# Antibody Fv mutants against alpha-glucosidase SusB

Target, alpha-glucosidase SusB from Sphingobacteriaceae (possibly a single domain): MHTTLVKQLALYVTMYSPLQMAADLPENYEAHQDAFQFIKDVGVDWDDTKILEAEPGDYITIARKEKGKANWFIGAITDENSRQSLISLSFLDKGKKYATIIYKDGKDADWKTNPEAYTIEKRIVTSSSTLKLNLAKGGGAAISLIPVR

Starting Fv, with heavy (HC) and light (LC) chains each numbered sequentially: VH: QVQLVQSGGEVKKPGASVKVSCKASGYTSTLLFISWVRQAPGQGLEWMGWILVGNDVPNYEQKFQGRVTMTTDTSTGTAYMELRSLTSDDTAVYYCARLASRESPKRNGEGANVWGQGTTVTVSS VL: DIQLTQSPDSLAVSLGERATINCKSSQSIYNSGKNKFELAWYQQKPGQPPKLLIYWADKRASGVPDRFSGSGSGTDFTLTISSLQAEDVAVYYCQQSYNLTVTFGGGTKVDIK

The predicted pose of the binder on its target:
């Protein structure tokens, strides 16, 4: 599988299959409990899906709204080329703040030479926010966006 | 070696539906986009939409919203396009294509521009 | 919605002479993340699917003869066949793939004069 760890997390958003989600639990769960939190948080069924950016054969970024909740999840994946992505969050409800956890490829992540390098960033965003994501070769980003009370 | 193989031609009556299949072989990528493009006799190319194999949300051209459904079967790498409420204006050759805008030798044709052979759909009474 | 307008609709050129086909985009198709214009040129002969000639506005696809070249800036793009050959009789299409959608130009039929 030509992916970084973070791209594997992003596939839980970009692919839609209940059987796929059950079958793809990471083998090294104990070693990456902080990154694995995304799998525990991500929804299993969706009320809405938005394709935020895509170029056929190259990359795609998808946002999905969890069924019956106000939670959003974003998955971004790229091919063998690294890329920088700027993501507008204008699809979020106006006037709401979201507690956001960003799982992103580590500085020297690479699907072949350093596939398990990752970082986790937390911050508050709104519908006026923009996220800058750096995707490694064969990499991705996984993002949870949970409304603040 | 990447290939797109489409289902055979069809003759339909107005008001019917048609579903065309497109099987991709030689692909192992998680980024297998399939576009559908049609061409009426003597006319230009008309993009209908694309879908990422394994994704449940296609991206349709506005003209076809409401009449087209694109789906995939992840296990076989097959894409499907169904066009409903056919009229004689839908008589065309329907292509599936991978319309990647670049070439990469490292991908063994996965990033290459590849077209299916075309499926002729004729709508007549 | 990004529209592509090709001109001319048809073109007759003597063998060995230059053929020039224009494509104008209704808005920018520049991908700043790649530093590339998302414009391609295709050749289509009767009974065949289209064949990619040029990508990123000015890059020749593998196996495409040197006489084919692409250029452009802003929203104006050009396909040039420097010395037309008999096998170049075809319809030529521009295509954009910038951000989510794909659009084809209306086509330019190239014939021998």
């Amino acid at each position: 599988m030509h992916t970084t760890l973070v791209k594997q997390l992003a596939l839980y958003v970009t692919m839609y299959s209940p059987l796929q989600m059950a079958a793809d639990l990471p083998e090294n769960y104990e070693a990456h409990q902080d990154a694995f939190q995304f799998i525990k948080d991500v929804g299993v069924d969706w009320d809405d899906t938005k394709i935020l950016e895509a170029e056929p054969g190259d990359y795609i970024t998808i946002a999905r709204k969890e069924k019956g909740k106000a939670n959003w999840f974003i998955g971004a994946i790229t091919d063998e080329n690294s890329r920088q992505s700027l993501i507008s969050l204008s699809f979020l409800d106006k006037g709401k703040k979201y507690a956001t956890i960003i799982y992103k490829d580590g500085k020297d992540a690479d699907w072949k030479t350093n596939p398990e390098a990752y970082t986790i960033e937390k911050r508050i965003v709104t519908s006026s926010s923009t996220l800058k994501l750096n995707l490694a070769k064969g990499g991705g980003a996984a993002i949870s966006l949970i409304p603040v009370r | 070696q990447v290939q797109l193989v489409q289902s055979g031609g069809e003759v339909k009556k107005p008001g019917a539906s048609v579903k065309v299949s497109c099987k991709a072989s030689g692909y192992t990528s998680t980024l297998l986009f399939i576009s559908w493009v049609r061409q009426a006799p003597g006319q230009g190319l008309e993009w209908m939409g694309w879908i990422l194999v394994g994704n449940d949300v296609p991206n349709y051209e506005q003209k076809f919203q409401g009449r087209v459904t694109m789906t995939t079967d992840t296990s076989t790498g097959t894409a499907y396009m169904e066009l409903r409420s056919l009229t004689s204006d839908d008589t065309a050759v329907y292509y599936c294509a991978r319309l990647a805008s670049r070439e990469s030798p490292k991908r063994n044709g996965e990033g290459a521009n590849v077209w299916g052979q075309g499926t002729t759909v004729t709508v007549s009474s | 919605d990004i529209q592509l307008t090709q001109s001319p609709d048809s073109l007759a050129v003597s063998l060995g002479e230059r053929a020039t086909i224009n494509c104008k985009s209704s808005q920018s198709i520049y991908n700043s993340g790649k530093n590339k214009f998302e414009l391609a040129w295709y050749q289509q002969k009767p009974g065949q699917p289209p064949k990619l000639l040029i990508y990123w506005a000015d890059k020749r696809a593998s196996g495409v003869p040197d006489r084919f070249s692409g250029s452009g800036s802003g929203t104006d793009f050009t396909l040039t066949i420097s010395s037309l050959q008999a096998e170049d009789v075809a319809v030529y299409y521009c295509q954009q793939s910038y951000n989510l959608t794909v659009t084809f130009g209306g086509g330019t039929k190239v014939d021998i004069k």

All structures and effects on binding described here come from computation, and none is measured experimentally.

## Glutamine in place of HC Asn55, aspartate in place of HC Ser104

Predicted binding is essentially unchanged, so the starting design remains the running best. HC Asn55 hydrogen-bonds to the backbone of target Thr14, whereas the longer glutamine only grazes that region. Aspartate exchanges the serine's hydrogen bond to target Glu80 for a like-charge approach. Neither original bond appears essential.

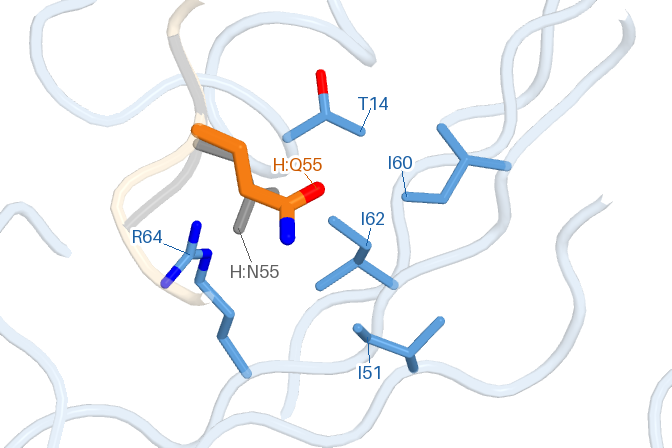
Glutamine (new, orange) in place of HC Asn55 (old, gray), with target Thr14, Ile62 and Arg64 (blue). In every panel, a dashed line is a polar contact in that particular model; the text goes by what most predictions agree on, which may be fewer bonds.

## Asparagine in place of HC Arg102, methionine in place of LC Lys34, aspartate in place of LC Leu100

This mutant is far less likely to bind, by the model, and is discarded. It cannot be placed reliably on the target, so its contacts are unknown. Originally, HC Arg102 forms salt bridges with target Asp58, Asp79 and Glu80, and LC Lys34 with Glu55 and Asp58, while LC Leu100 rests against Ile51, Glu53 and Ala54. Removing two positive charges and adding a negative one probably suits this acidic surface poorly.

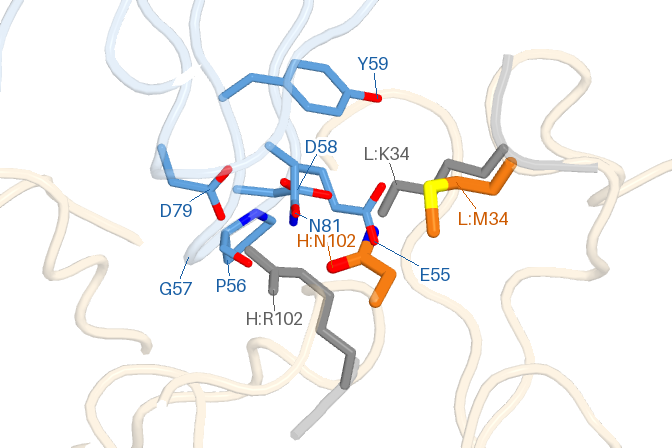
Asparagine in place of HC Arg102 and methionine in place of LC Lys34, overlaid on the earlier pose with target Glu55, Asp58 and Asp79.

## Glutamate in place of HC Thr30, lysine in place of HC Arg102, methionine in place of LC Leu100

Predicted affinity increases, and this mutant becomes the running best. HC Glu30 turns a hydrogen bond with target Lys7 into a salt bridge and still contacts Leu11. HC Lys102 retains the arginine's salt bridges, though not its bond to the Gly57 backbone, and LC Met100 reproduces the leucine's contacts. The new charge pair plausibly helps, but no mutation is tested alone.

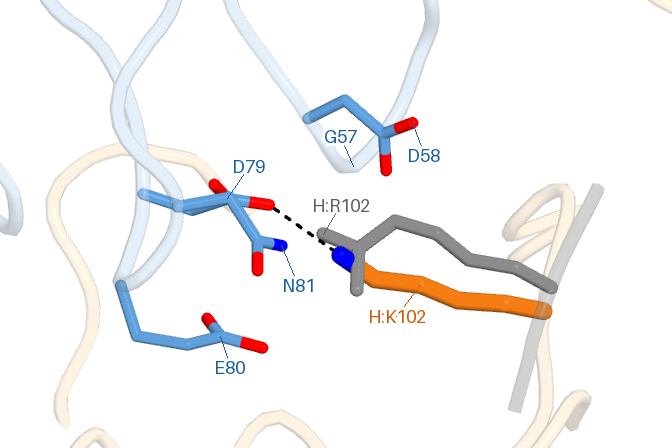
Lysine in place of HC Arg102, with target Asp58, Asp79 and Glu80.

## Isoleucine in place of HC Thr28, alanine in place of HC Asn55

The pair is predicted to strengthen binding and is carried forward. HC position 28 makes no lasting target contact before or after. HC Ala55 gives up the bond to target Thr14 and bonds through its backbone to Arg64, which loses its salt bridge with HC Asp56. HC Glu30 now also reaches target Ile77. These mixed changes do not clearly explain the gain.

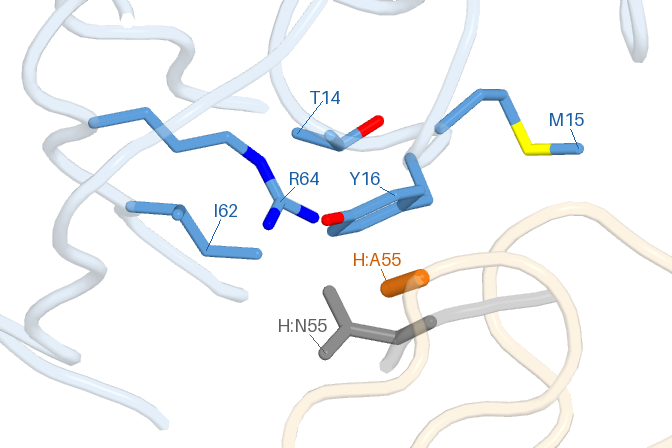
Alanine in place of HC Asn55, with target Thr14, Tyr16 and Arg64.

## Lysine in place of HC Ala55, phenylalanine in place of HC Leu99, glycine in place of LC Ser97

Predicted binding is sharply reduced, and the running best stands. No dependable complex is modelled, leaving the cause uncertain. Lysine would put a long, positive side chain near target Arg64. HC Leu99 and LC Ser97 only brush target Pro56, so their replacements may act by disturbing the antibody's own loops.

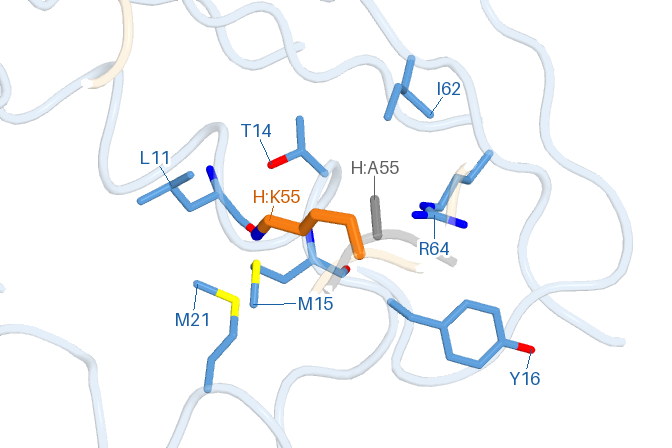
Lysine in place of HC Ala55, overlaid on the earlier pose with target Thr14, Tyr16 and Arg64.

## Phenylalanine in place of HC Leu31, arginine in place of HC Phe33

The mutant greatly underperforms in silico and is dropped. HC Phe31 keeps the leucine's partners and adds target Gly57, Ile60 and Thr78. HC Arg33 bonds to the backbone of target Ala54 but loses the ring's packing against Gly57 and Ile60, while HC Trp50 separates from Pro56 and Ile60. A charge in this nonpolar cluster may cost more than the added contacts return.

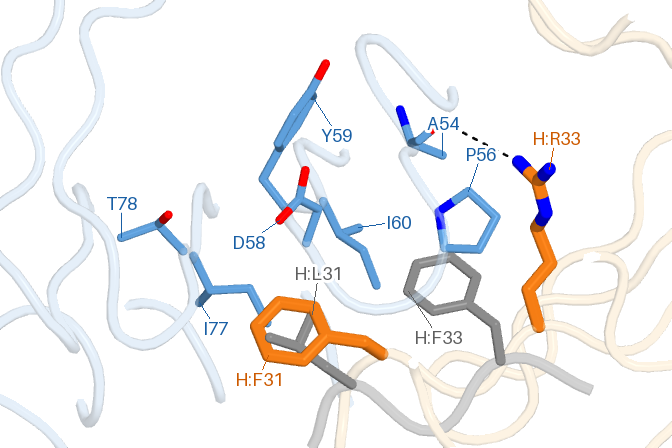
Phenylalanine in place of HC Leu31 and arginine in place of HC Phe33, with target Pro56, Tyr59 and Ile60.

## Proline in place of HC Phe33, lysine in place of HC Asn108, leucine in place of LC Ser97

Predicted affinity decreases steeply, and none of the three is kept. Of the phenylalanine's target partners, HC Pro33 retains only Pro56, and HC Trp50 again loses Pro56 and Ile60. LC Leu97 gains packing against Pro56, while HC position 108 loses a marginal contact with target His2. Disruption of the aromatic pair is again a likely cause.

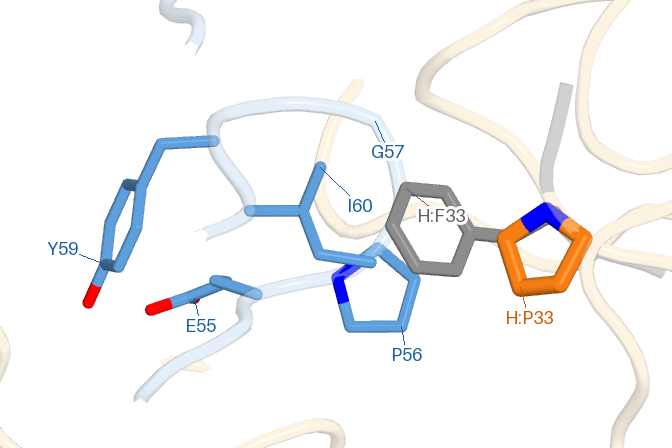
Proline in place of HC Phe33, with target Pro56, Gly57 and Ile60.

## Phenylalanine in place of HC Leu52, proline in place of LC Ser97

By the model, this mutant is about as likely to bind as the running best, which stays. HC Phe52 extends the leucine's contact with target Ile60 to Thr14 and Ile62, but HC Trp50 loses Ile60, perhaps offsetting the gain. LC Pro97, like serine, merely skims target Glu55 and Pro56.

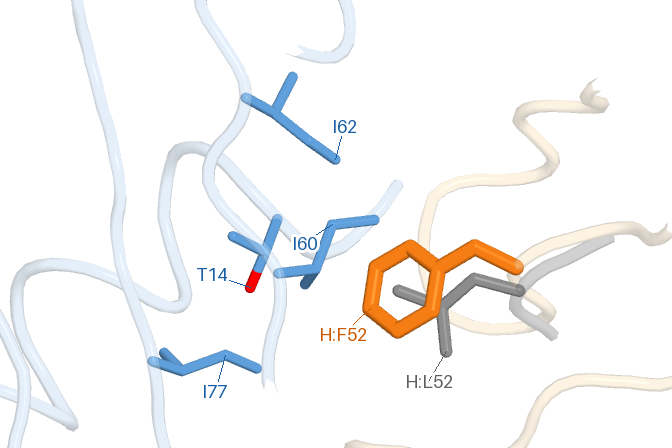
Phenylalanine in place of HC Leu52, with target Thr14, Ile60 and Ile62.

## Serine in place of HC Leu52, lysine in place of HC Arg107

These mutations are predicted to weaken binding and are not retained. The small, polar serine scarcely reaches target Ile60, which also loses HC Trp50. HC Arg107 lies against target His2 and bonds to its backbone, whereas lysine finds no stable partner. Uncovering the nonpolar Ile60 is a plausible cost, although either mutation could contribute.

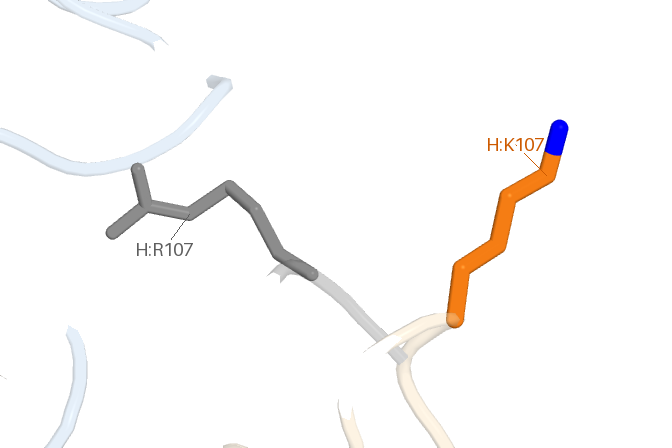
Lysine in place of HC Arg107, with the old binder overlaid on the new pose and no target residue near enough to draw.

## Isoleucine in place of HC Glu30, glycine in place of HC Ala55

Predicted binding is reduced, leaving the running best as it is. HC Ile30 still touches target Lys7 and Leu11 but cannot form the salt bridge. HC Gly55 preserves the backbone bond to target Arg64. The missing charge pair, glycine's added flexibility or both may be responsible.

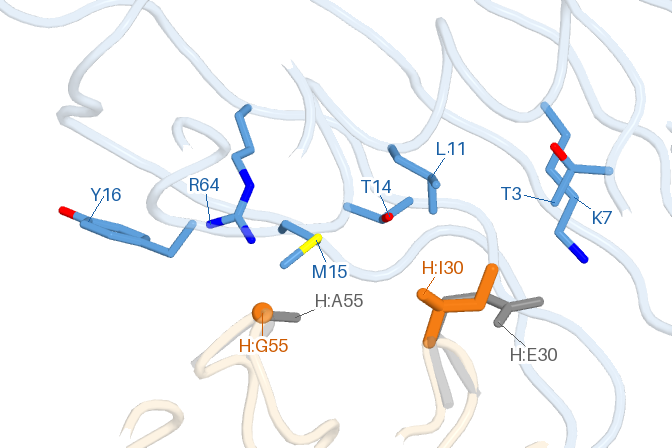
Isoleucine in place of HC Glu30 and glycine in place of HC Ala55, with target Lys7, Leu11 and Arg64.

## Lysine in place of HC Arg107, lysine in place of LC Glu38

Predicted affinity holds roughly level, and the mutant is not adopted. LC Glu38 sits near the like-charged target Glu55 and Asp58, and lysine forms salt bridges with both. HC Lys107 again loses target His2. The effects may cancel, or both may be small.

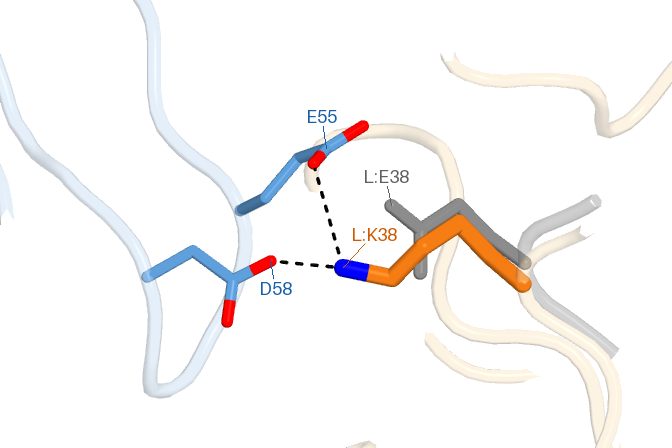
Lysine in place of LC Glu38, with target Glu55 and Asp58.

## Arginine in place of HC Leu31, serine in place of HC Gly54

The model makes this mutant much less likely to bind, and it is set aside. HC Arg31 gains hydrogen bonds to target Gly57, but loses the leucine's packing against Tyr59 and Ile77 and approaches the positive Lys7. HC Trp50 also parts from Pro56 and Ile60. HC Ser54 keeps the backbone bond with target Tyr16, so arginine seems the likelier cause, though it is not tested separately.

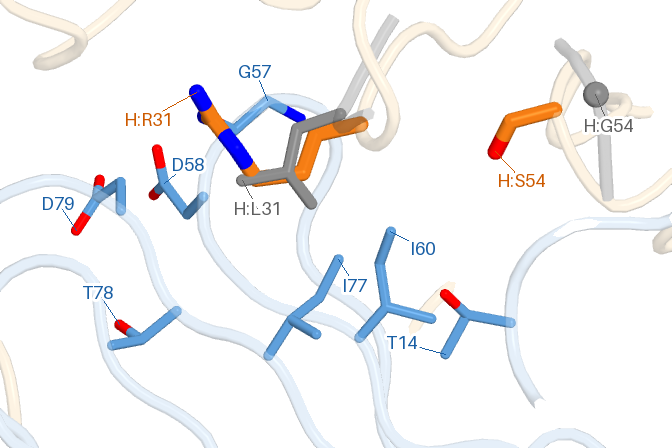
Arginine in place of HC Leu31 and serine in place of HC Gly54, with target Gly57, Asp58 and Ile77.

## Isoleucine in place of HC Glu30, lysine in place of HC Gly54, lysine in place of HC Arg107

This combination underperforms the running best in silico and is not kept. HC Ile30 contacts target Leu11, Met15 and Ile77 but leaves Lys7. HC Lys54 maintains the backbone bond to Tyr16 and adds Met15, while HC Lys107 again lacks a lasting contact. Both mutants with HC Ile30 lose ground, consistent with a useful salt bridge to target Lys7.

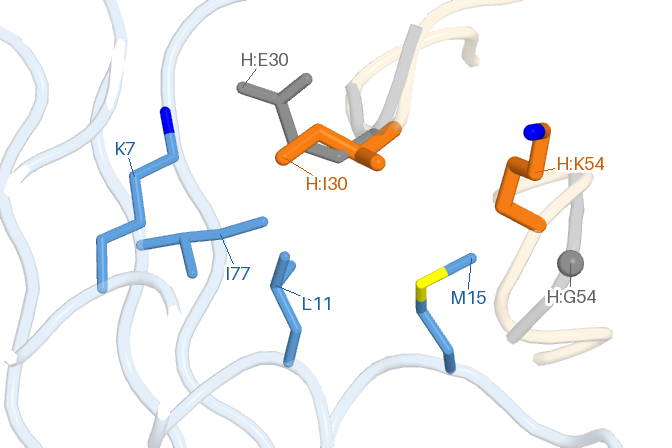
Isoleucine in place of HC Glu30 and lysine in place of HC Gly54, with target Lys7, Leu11, Met15 and Ile77.

## Alanine in place of LC Ser97, serine in place of LC Met100

Predicted binding is about unchanged, and neither mutation is carried forward. LC Ser100 loses the methionine's contact with target Ile51 but stays against Ala54 and gains a backbone bond to it. LC Ala97 remains marginal, near target Glu55. Small side chains appear tolerated at both positions.

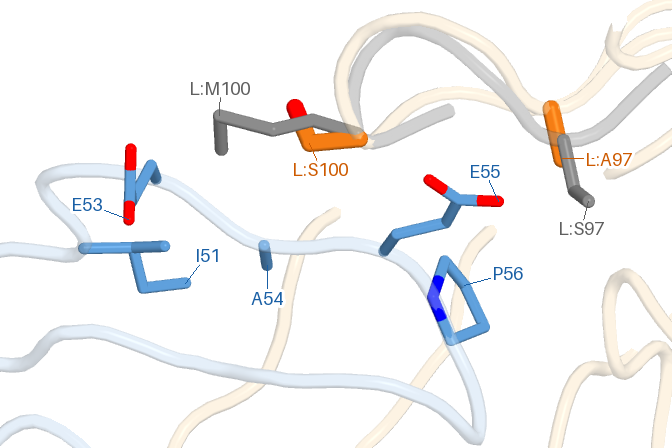
Serine in place of LC Met100 and alanine in place of LC Ser97, with target Ile51, Ala54 and Glu55.

## Final design and target preferences

The overall best is the fourth mutant, which carries HC Ile28, Glu30, Ala55 and Lys102 together with LC Met100. It far outperforms the starting design in silico, and its interface is modelled with confidence.

Final sequence: VH: QVQLVQSGGEVKKPGASVKVSCKASGYISELLFISWVRQAPGQGLEWMGWILVGADVPNYEQKFQGRVTMTTDTSTGTAYMELRSLTSDDTAVYYCARLASKESPKRNGEGANVWGQGTTVTVSS VL: DIQLTQSPDSLAVSLGERATINCKSSQSIYNSGKNKFELAWYQQKPGQPPKLLIYWADKRASGVPDRFSGSGSGTDFTLTISSLQAEDVAVYYCQQSYNMTVTFGGGTKVDIK

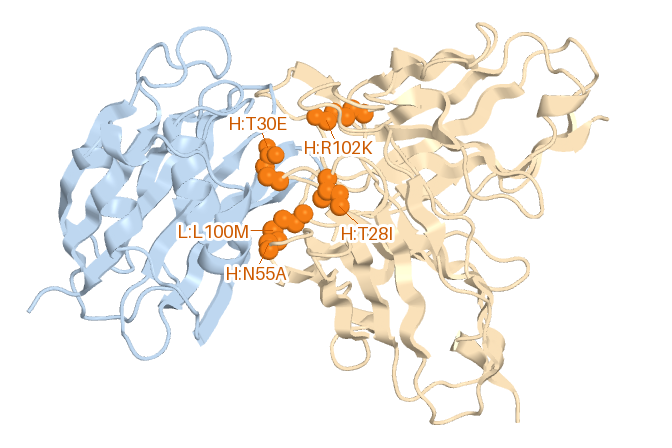
The final complex, with the target pale blue, the binder pale orange and side chains that differ from the start as orange spheres.

The predictions favor a nonpolar center: aromatic HC Phe33 and Trp50 over target Pro56 and Ile60, leucine or phenylalanine at HC 52, and HC Leu31 against target Tyr59 and Ile77. Around it they favor complementary charges, with HC Lys102 facing target Asp58, Asp79 and Glu80, LC Lys34 facing Glu55 and Asp58, and HC Glu30 facing Lys7. Alanine suits HC 55, whose backbone bonds to target Arg64, while LC 100 accepts leucine, methionine or serine.

The predictions disfavor arginine at HC 31 or 33, loss of the HC Phe33 ring, serine at HC 52, and removal of the positive charges over the acidic patch. Extra contacts bring no predicted gain when HC Trp50 leaves target Ile60. Because every mutant combines mutations, these preferences for single positions remain inferences.